# Designing a minibinder for a Bacteroidota phosphatase-like protein

The target is a dual specificity protein phosphatase-like protein from Bacteroidota.

Target sequence: MINSIIPYERSYWVLPNKLLAGEIPSSKTESRKIEKINNLLDYNIDVIINLMEEVEKNFSNEILEDYSITLYKEAAKKNKKIEVFRYAIKDLNVPTENFMTEILNKIDEQIALGKRVYVHCWGGVGRTGTVIGCYLLRHEFAESQNVIDTINYLKRTTNIAHRSSPETEEQRQFVLNWSSNK

Starting minibinder: MLIEFEFEGERVESEFKNGQMRFKLKGLSVEVDVFRDDDDELMITVVVDLKRFPAKLPETDDDEELAEQIIKVVKKALKEVFEERRRRRRR

The two are predicted to dock like this:
Amino acid sequence: MINSIIPYERSYWVLPNKLLAGEIPSSKTESRKIEKINNLLDYNIDVIINLMEEVEKNFSNEILEDYSITLYKEAAKKNKKIEVFRYAIKDLNVPTENFMTEILNKIDEQIALGKRVYVHCWGGVGRTGTVIGCYLLRHEFAESQNVIDTINYLKRTTNIAHRSSPETEEQRQFVLNWSSNK
Amino acid sequence: MLIEFEFEGERVESEFKNGQMRFKLKGLSVEVDVFRDDDDELMITVVVDLKRFPAKLPETDDDEELAEQIIKVVKKALKEVFEERRRRRRR
Repeated sequence: MINSIIPYERSYWVLPNKLLAGEIPSSKTESRKIEKINNLLDYNIDVIINLMEEVEKNFSNEILEDYSITLYKEAAKKNKKIEVFRYAIKDLNVPTENFMTEILNKIDEQIALGKRVYVHCWGGVGRTGTVIGCYLLRHEFAESQNVIDTINYLKRTTNIAHRSSPETEEQRQFVLNWSSNK
Repeated sequence: MLIEFEFEGERVESEFKNGQMRFKLKGLSVEVDVFRDDDDELMITVVVDLKRFPAKLPETDDDEELAEQIIKVVKKALKEVFEERRRRRRR
């Protein structure tokens, strides 16, 4: 597979020019946050699937800033439209099977409309890897025996390549149990 | 590198490679990650019993010092988890 250029170092293409995955498009510094956001816009991301709960805290126990205000301002400057859909999954946890189905249906719906989709959690590893694993199995882009290896292969070009995705055993088992029943 | 320590009478021996270490202890999976955050600060997370225990790590070029710092953070996380689990079992 030809490697696609990634918008920023903590993101990776699941389907080139259709489905991108990664970390929260934000940063402690305003200039870096604006840079990440503009990279997504310049790569024509139309839809963001935000897997984070509305109130989450960083490692310093500070509430993570809502990037959506900055996102909409930057999009307006570029005459671009972008939508954010929240499908909150508790950190370190898995959703119900029905909720995962809803997430996958939303991704498929948006791609079918010709939209480019970005799926993220905080670090782009745990919850994001869980969703991407189930996505790969739904579409038979991977099978249960290799899906975890496939996720980590897709992530290999990032500076979080060393981190295993998904993050927890429960998340890995949720993904491994998804394939044959969907 | 090989990281070895004892926790509550059990010996843990696990390979720390590529910033990661995984092991099981008393039936729980323990996941350890050491990485650079978006601000290039050295961080560690320990995940066990569906809880995340983050910390900053001191910069060091010494593998023995790095291992000692990892063990310190891991033991602290394990202590908190198992103390909480004991309280819940006592009802």

All structures here are computed, and every effect on binding reflects a model's judgment of the interface rather than a measurement.

## Round 1

What does L50G do to the starting design?

Prediction: Binding is much weaker. The binder's Leu50 sits in a loop, grazing the target's Leu92, Asn93 and Glu170. With glycine there, the model cannot place the binder reliably. Such light contacts explain little, so leucine may also steady the loop.

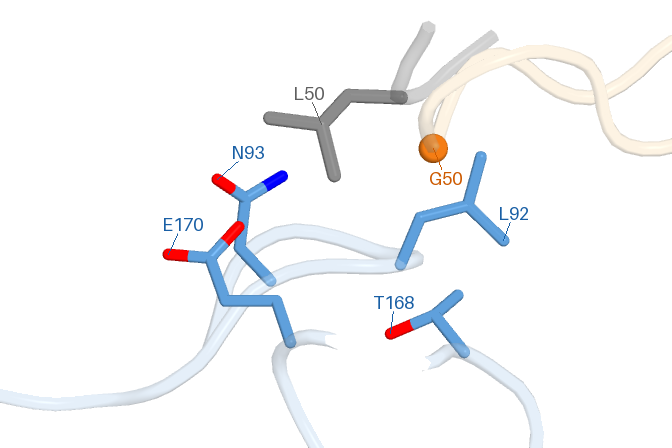
L50G, laid onto the earlier pose near Leu92, Asn93 and Glu170, with the old side chain gray, the new one orange and target residues blue. Dashes in these pictures mark polar contacts in a single prediction; a bond that most other predictions lack is treated as absent in the text.

## Round 2

How do R36E and L50I fare together?

Prediction: Affinity is lower. The binder's Arg36, on strand 4, hydrogen-bonds through its backbone to the target's Arg10. One swap reverses its charge, while the other moves the branch point of the loop leucine. The resulting pose is uncertain, and neither swap can be singled out.

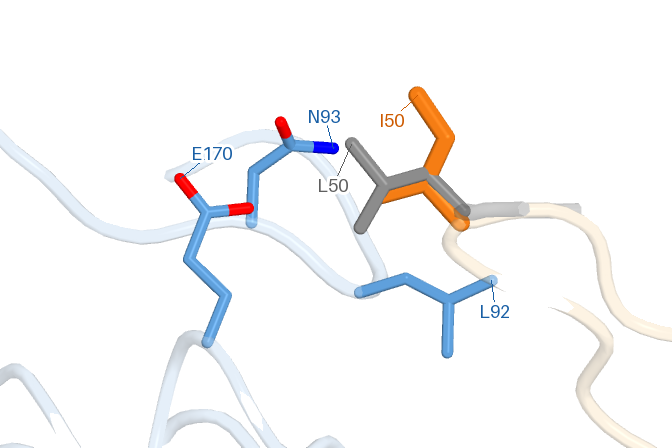
L50I beside the target's Leu92, Asn93 and Glu170.

## Round 3

What about R22E with L50Q?

Prediction: This is a much poorer predicted binder. On strand 3, the binder's Arg22 hydrogen-bonds to the target's Ser164, despite lying near the like-charged Arg172. Glutamate might suit that neighbor, but paired with a polar residue at binder position 50, it yields no dependable pose.

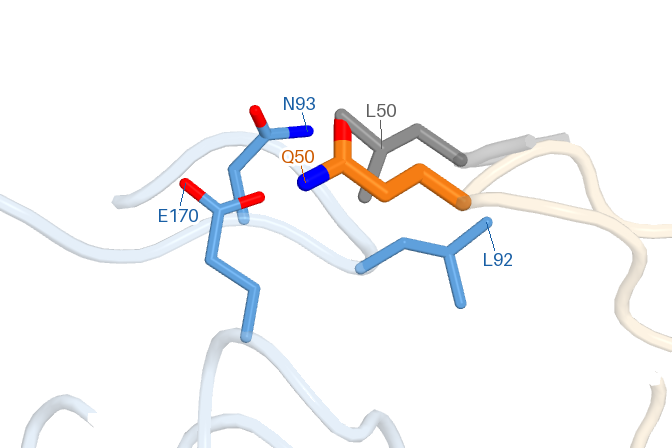
L50Q, laid onto the earlier pose near the target's Leu92, Asn93 and Glu170.

## Round 4

What happens with V34T and V47M?

Prediction: Binding is weaker. The binder's Val34, on strand 4, only brushes the target's His162, while Val47, on strand 5, rests against the target's Leu92. Methionine may be too long for that spot, but the pose is uncertain and the polar threonine could also be responsible.

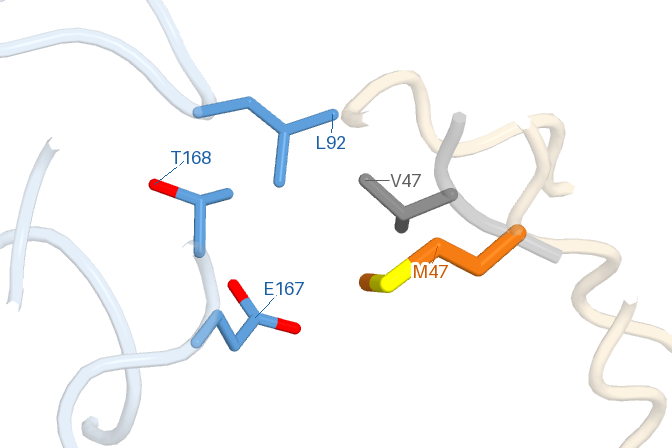
V47M near the target's Leu92, Glu167 and Thr168.

## Round 5

Where do E31F and K51S take the design?

Prediction: Affinity is far lower. The binder's Glu31, on strand 4, forms a salt bridge with the target's Arg172, which phenylalanine cannot do. Its Lys51, on strand 6, just reaches the target's Leu92. Losing the acid is a plausible cause, though there is no trustworthy pose to inspect.

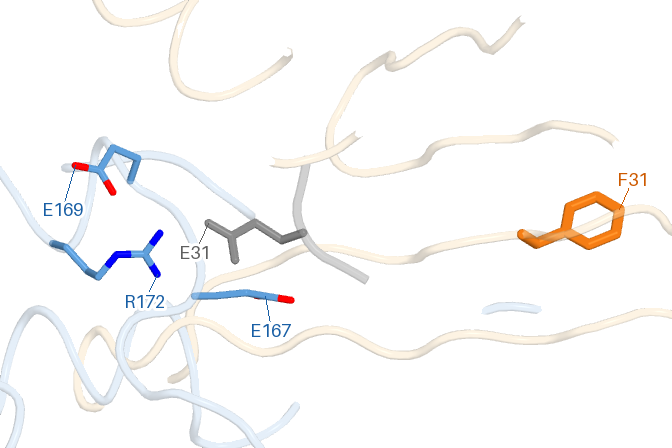
E31F, laid onto the earlier pose near the target's Glu167, Glu169 and Arg172.

## Round 6

What does D33S do alone?

Prediction: Binding is stronger. The binder's Asp33, on strand 4, holds a negative charge close to the target's Glu167. Serine is small and neutral, and makes only light contact with the target's Arg163, so the gain probably comes from relieved repulsion. This variant becomes the incumbent, the design that further swaps build on.

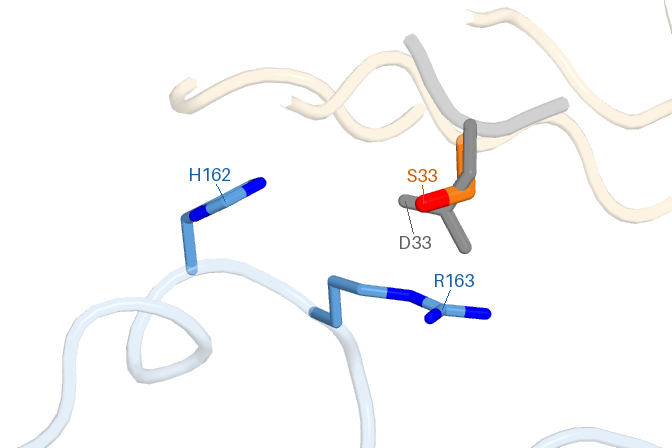
D33S beside the target's His162 and Arg163.

## Round 7

How does the incumbent respond to Q20E and S29N?

Prediction: It becomes a much poorer predicted binder. The binder's Gln20, on strand 3, lies against the target's His162 and Arg163 and hydrogen-bonds to Ser164 and the nearby backbone. Its Ser29, on strand 4, skims the target's Glu169. The variant has no reliable pose, leaving the cause open.

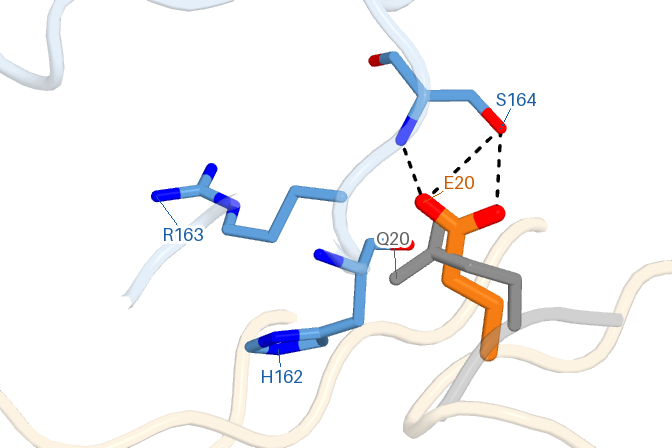
Q20E beside the target's His162, Arg163 and Ser164.

## Round 8

What follows from K51Q and K56V, both on strand 6?

Prediction: Affinity is higher. The binder's Gln51 grazes the target's Leu92 just as lysine does, and position 56 has no lasting target contact either way. Elsewhere, the binder's Glu41 gains a salt bridge with the target's Lys28, and its Asp38 trades a hydrogen bond to Ser27 for contact with Arg10.

Shedding positive charge may suit a surface this rich in arginine and lysine, though neither swap is tested alone. Both enter the incumbent.

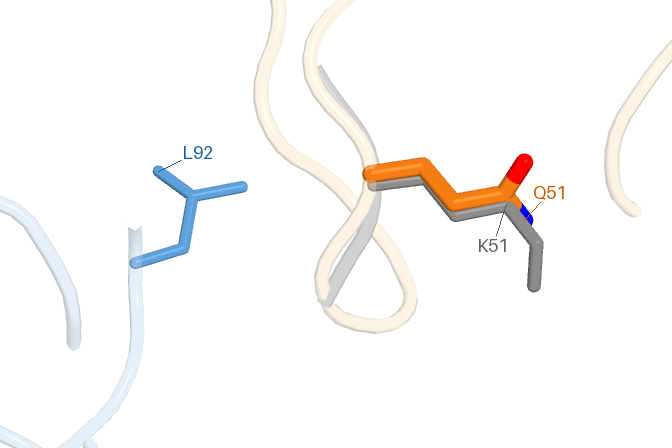
K51Q next to the target's Leu92.

## Round 9

What does L50G do in this background?

Prediction: Binding is far weaker. Removing the binder leucine that skims the target's Leu92, Asn93 and Glu170 again leaves the pose uncertain. Glycine's flexibility may cost more than those contacts suggest.

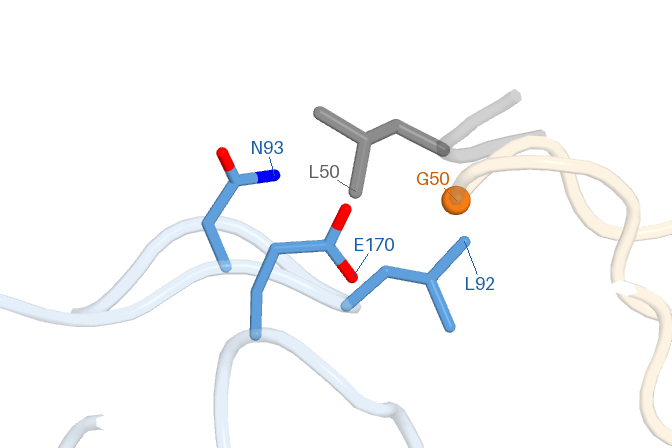
L50G, laid onto the earlier pose beside the target's Leu92, Asn93 and Glu170.

## Round 10

How do E31D and V34F compare with the incumbent?

Prediction: Affinity is much lower. The binder's Asp31 keeps the charge but loses the salt bridge to the target's Arg172, suggesting that reach matters. Its Phe34 adds a backbone hydrogen bond to the target's His162, while Gln20 loses its bond to that residue's backbone and Asp38 loses contact with Arg10. Either swap could contribute.

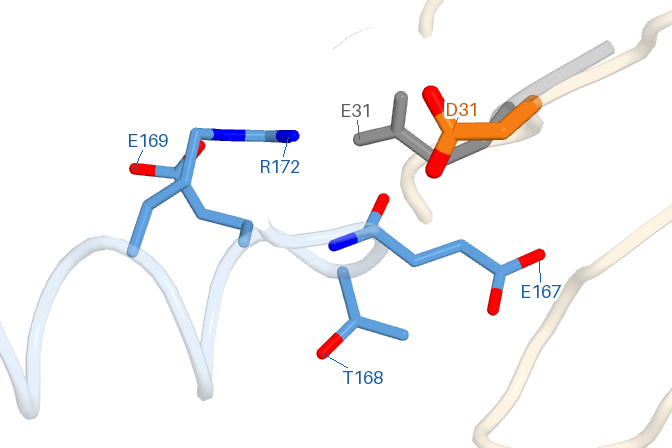
E31D near the target's Glu167, Glu169 and Arg172.

## Round 11

What is the effect of D38E?

Prediction: The variant is a poorer predicted binder. In its loop, the binder's Asp38 leans on the target's Arg10 and forms salt bridges with Arg32 and Lys36. Glutamate keeps those bridges and adds a hydrogen bond to the target's Ser27, but leaves Arg10. The binder's Asp39 and Glu41 also lose contacts with the target's Lys28, so the longer side chain seems to shift the loop.

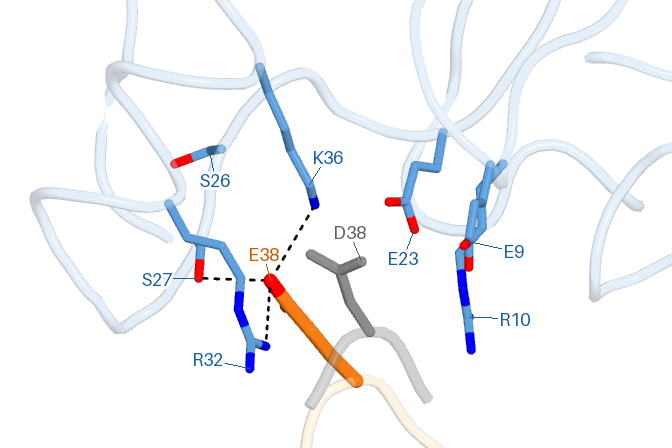
D38E among the target's Arg10, Ser27, Arg32 and Lys36.

## Round 12

What if Q20E is paired with D37E?

Prediction: Binding is much weaker. The binder's Glu20 keeps hydrogen bonds to the target's Ser164 but gives up His162. On strand 4, Glu37 brushes the target's Arg10, Phe59 and Trp122, where aspartate brushes Arg10 and Lys28. The binder's Asp38 and Asp39 lose their snug fit against Arg10 and Lys28, respectively, which may point to a disturbed loop.

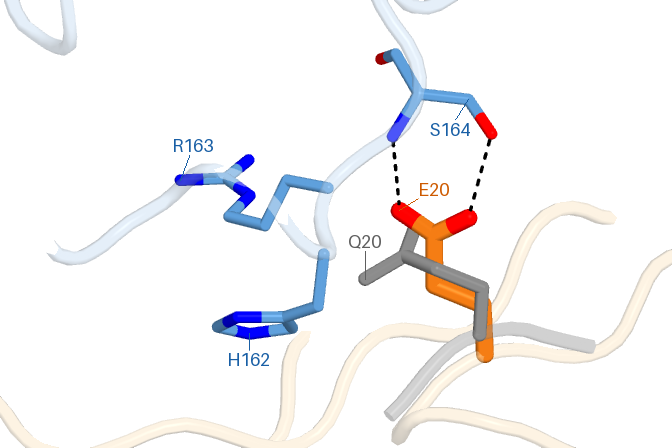
Q20E near the target's His162, Arg163 and Ser164.

## Round 13

How do Q20E and S29N fare with Gln51 and Val56 in the binder?

Prediction: Affinity is higher, and both swaps join the incumbent. The binder's Glu20 leaves His162 but lies against the target's Arg163 and Ser164, hydrogen-bonding to the serine's side chain and backbone. Asn29 skims the target's Glu169, as serine does, and the binder's Glu31 gains a hydrogen bond to that residue's backbone.

An acid beside arginine is reasonable chemistry, yet this same pair fares badly in round 7. Background appears to matter, for reasons the contacts do not reveal.

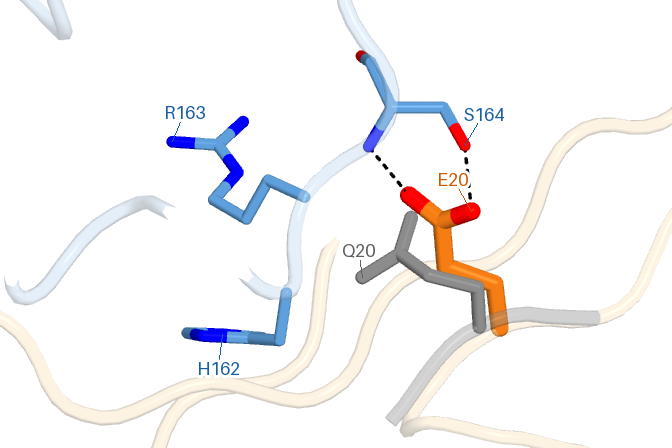
Q20E alongside the target's His162, Arg163 and Ser164.

## Round 14

What comes of combining D38E and P54G?

Prediction: Binding is weaker. The binder's Asp38 now forms salt bridges with the target's Arg10, Arg32 and Lys36. Glutamate retains only the Lys36 bridge, while reaching Ser27. On strand 6, the binder's Pro54 sits against the target's Phe59, which glycine hardly reaches. Both losses could count.

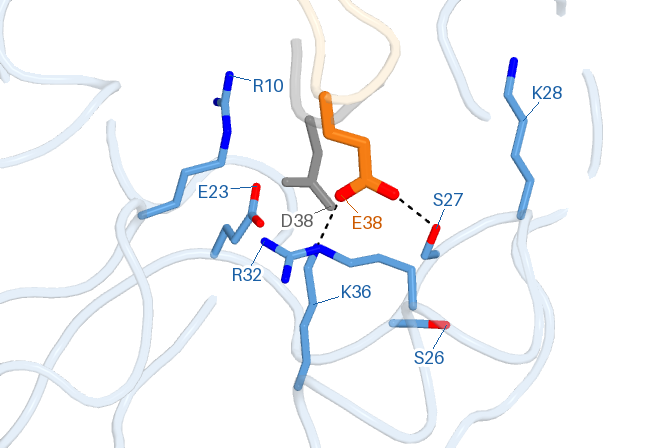
D38E surrounded by the target's Arg10, Ser27, Arg32 and Lys36.

## Round 15

And E31P with D38T?

Prediction: This is a poorer predicted binder. The binder's Pro31 gives up the bridge to the target's Arg172 and the hydrogen bond to Glu169, and proline generally suits strands poorly. Its Thr38 replaces salt bridges with hydrogen bonds to the target's Glu23 and Lys36. New hydrogen bonds from binder positions 22, 33 and 34 apparently cannot compensate.

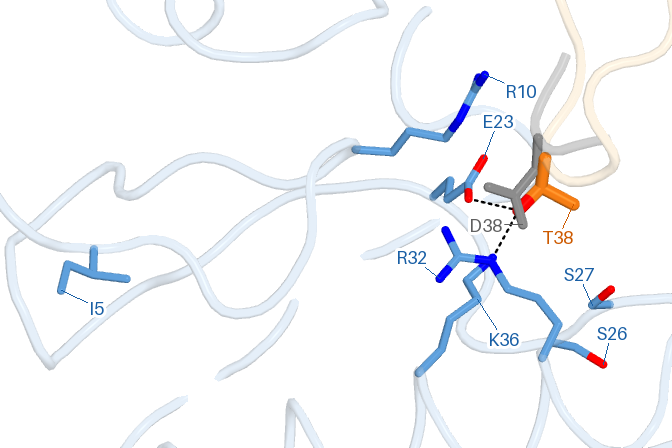
D38T near the target's Arg10, Glu23, Arg32 and Lys36.

## Round 16

What does E20K change?

Prediction: Affinity is far lower. The binder's Lys20 only grazes the target's His162 and Ser164, losing glutamate's hydrogen bonds and its fit against Arg163. Unlike glutamine or glutamate, lysine's side chain cannot accept a hydrogen bond, and the target's arginine may also repel it.

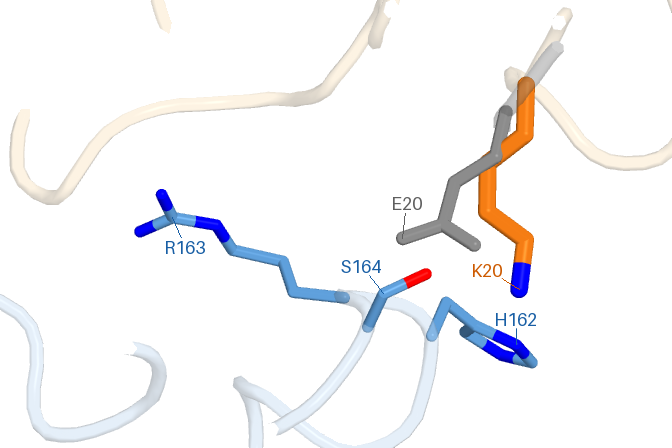
E20K beside the target's His162, Arg163 and Ser164.

## Round 17

How do R36Y and L50G behave together?

Prediction: Binding is weaker. The binder's Tyr36 preserves the hydrogen bond to the target's Arg10, as a backbone contact can. Gly50 keeps only a faint touch on the target's Leu92. Despite added hydrogen bonds elsewhere, the binder's Phe35 loses its fit against His162, as does Asp38 against Arg10. Rounds 1 and 9 make glycine the likelier cause.

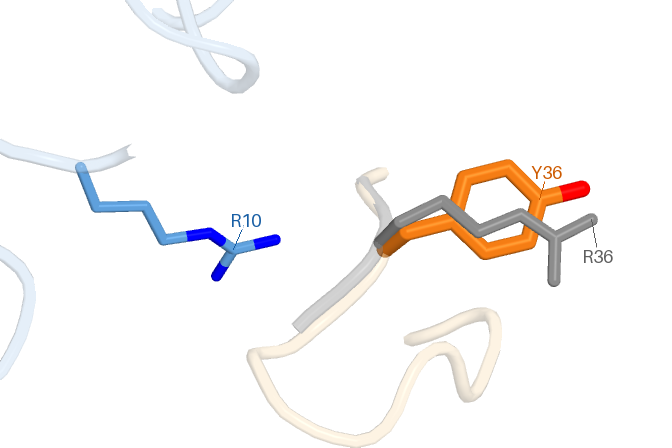
R36Y next to the target's Arg10.

## Round 18

What does V47A do?

Prediction: The variant is a much poorer predicted binder. Trimming the binder valine that rests on the target's Leu92 leaves no dependable pose. Alanine is probably too small to maintain that hydrophobic contact, and it favors strands less.

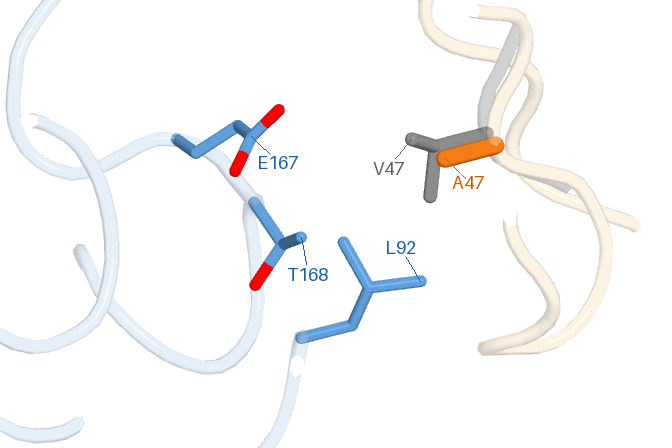
V47A near the target's Leu92, Glu167 and Thr168.

## The design and what the target wants

The best design is the incumbent from round 13, carrying Q20E, S29N, D33S, K51Q and K56V. Its predicted binding is much stronger than the starting design's, and its interface is modelled with confidence.

Final sequence: MLIEFEFEGERVESEFKNGEMRFKLKGLNVEVSVFRDDDDELMITVVVDLQRFPAVLPETDDDEELAEQIIKVVKKALKEVFEERRRRRRR

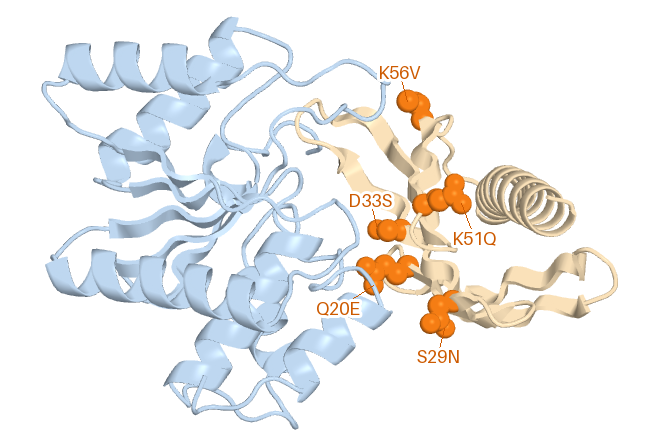
The whole final complex, with the target pale blue, the binder pale orange and side chains that differ from the start as orange spheres.

The predictions favor hydrophobic cover for the target's Phe59 and Leu92. The binder's Phe35, Met43 and Pro54 meet Phe59, and Val47 meets Leu92, with Leu50 worth keeping nearby. The binder's Arg52 lies against both and forms salt bridges with the target's Asp91 and Glu167, though it, Phe35 and Met43 go untested.

Around these, the predictions favor acids of the right length. The binder's short Asp38 fits among the target's Arg10, Arg32 and Lys36, its longer Glu31 reaches Arg172, and Asp39 and Glu41 pair with Lys28. Binder position 20 seems to need a hydrogen-bond acceptor for the target's Ser164, which Arg22 also engages, and position 33 suits a small neutral residue.

The predictions argue against an acid at binder position 33, lysine at 20, glutamate at 38, alanine at 47 and glycine at 50. They also favor retesting swaps as the design changes, since the same pair can lower predicted affinity in one background and raise it in another.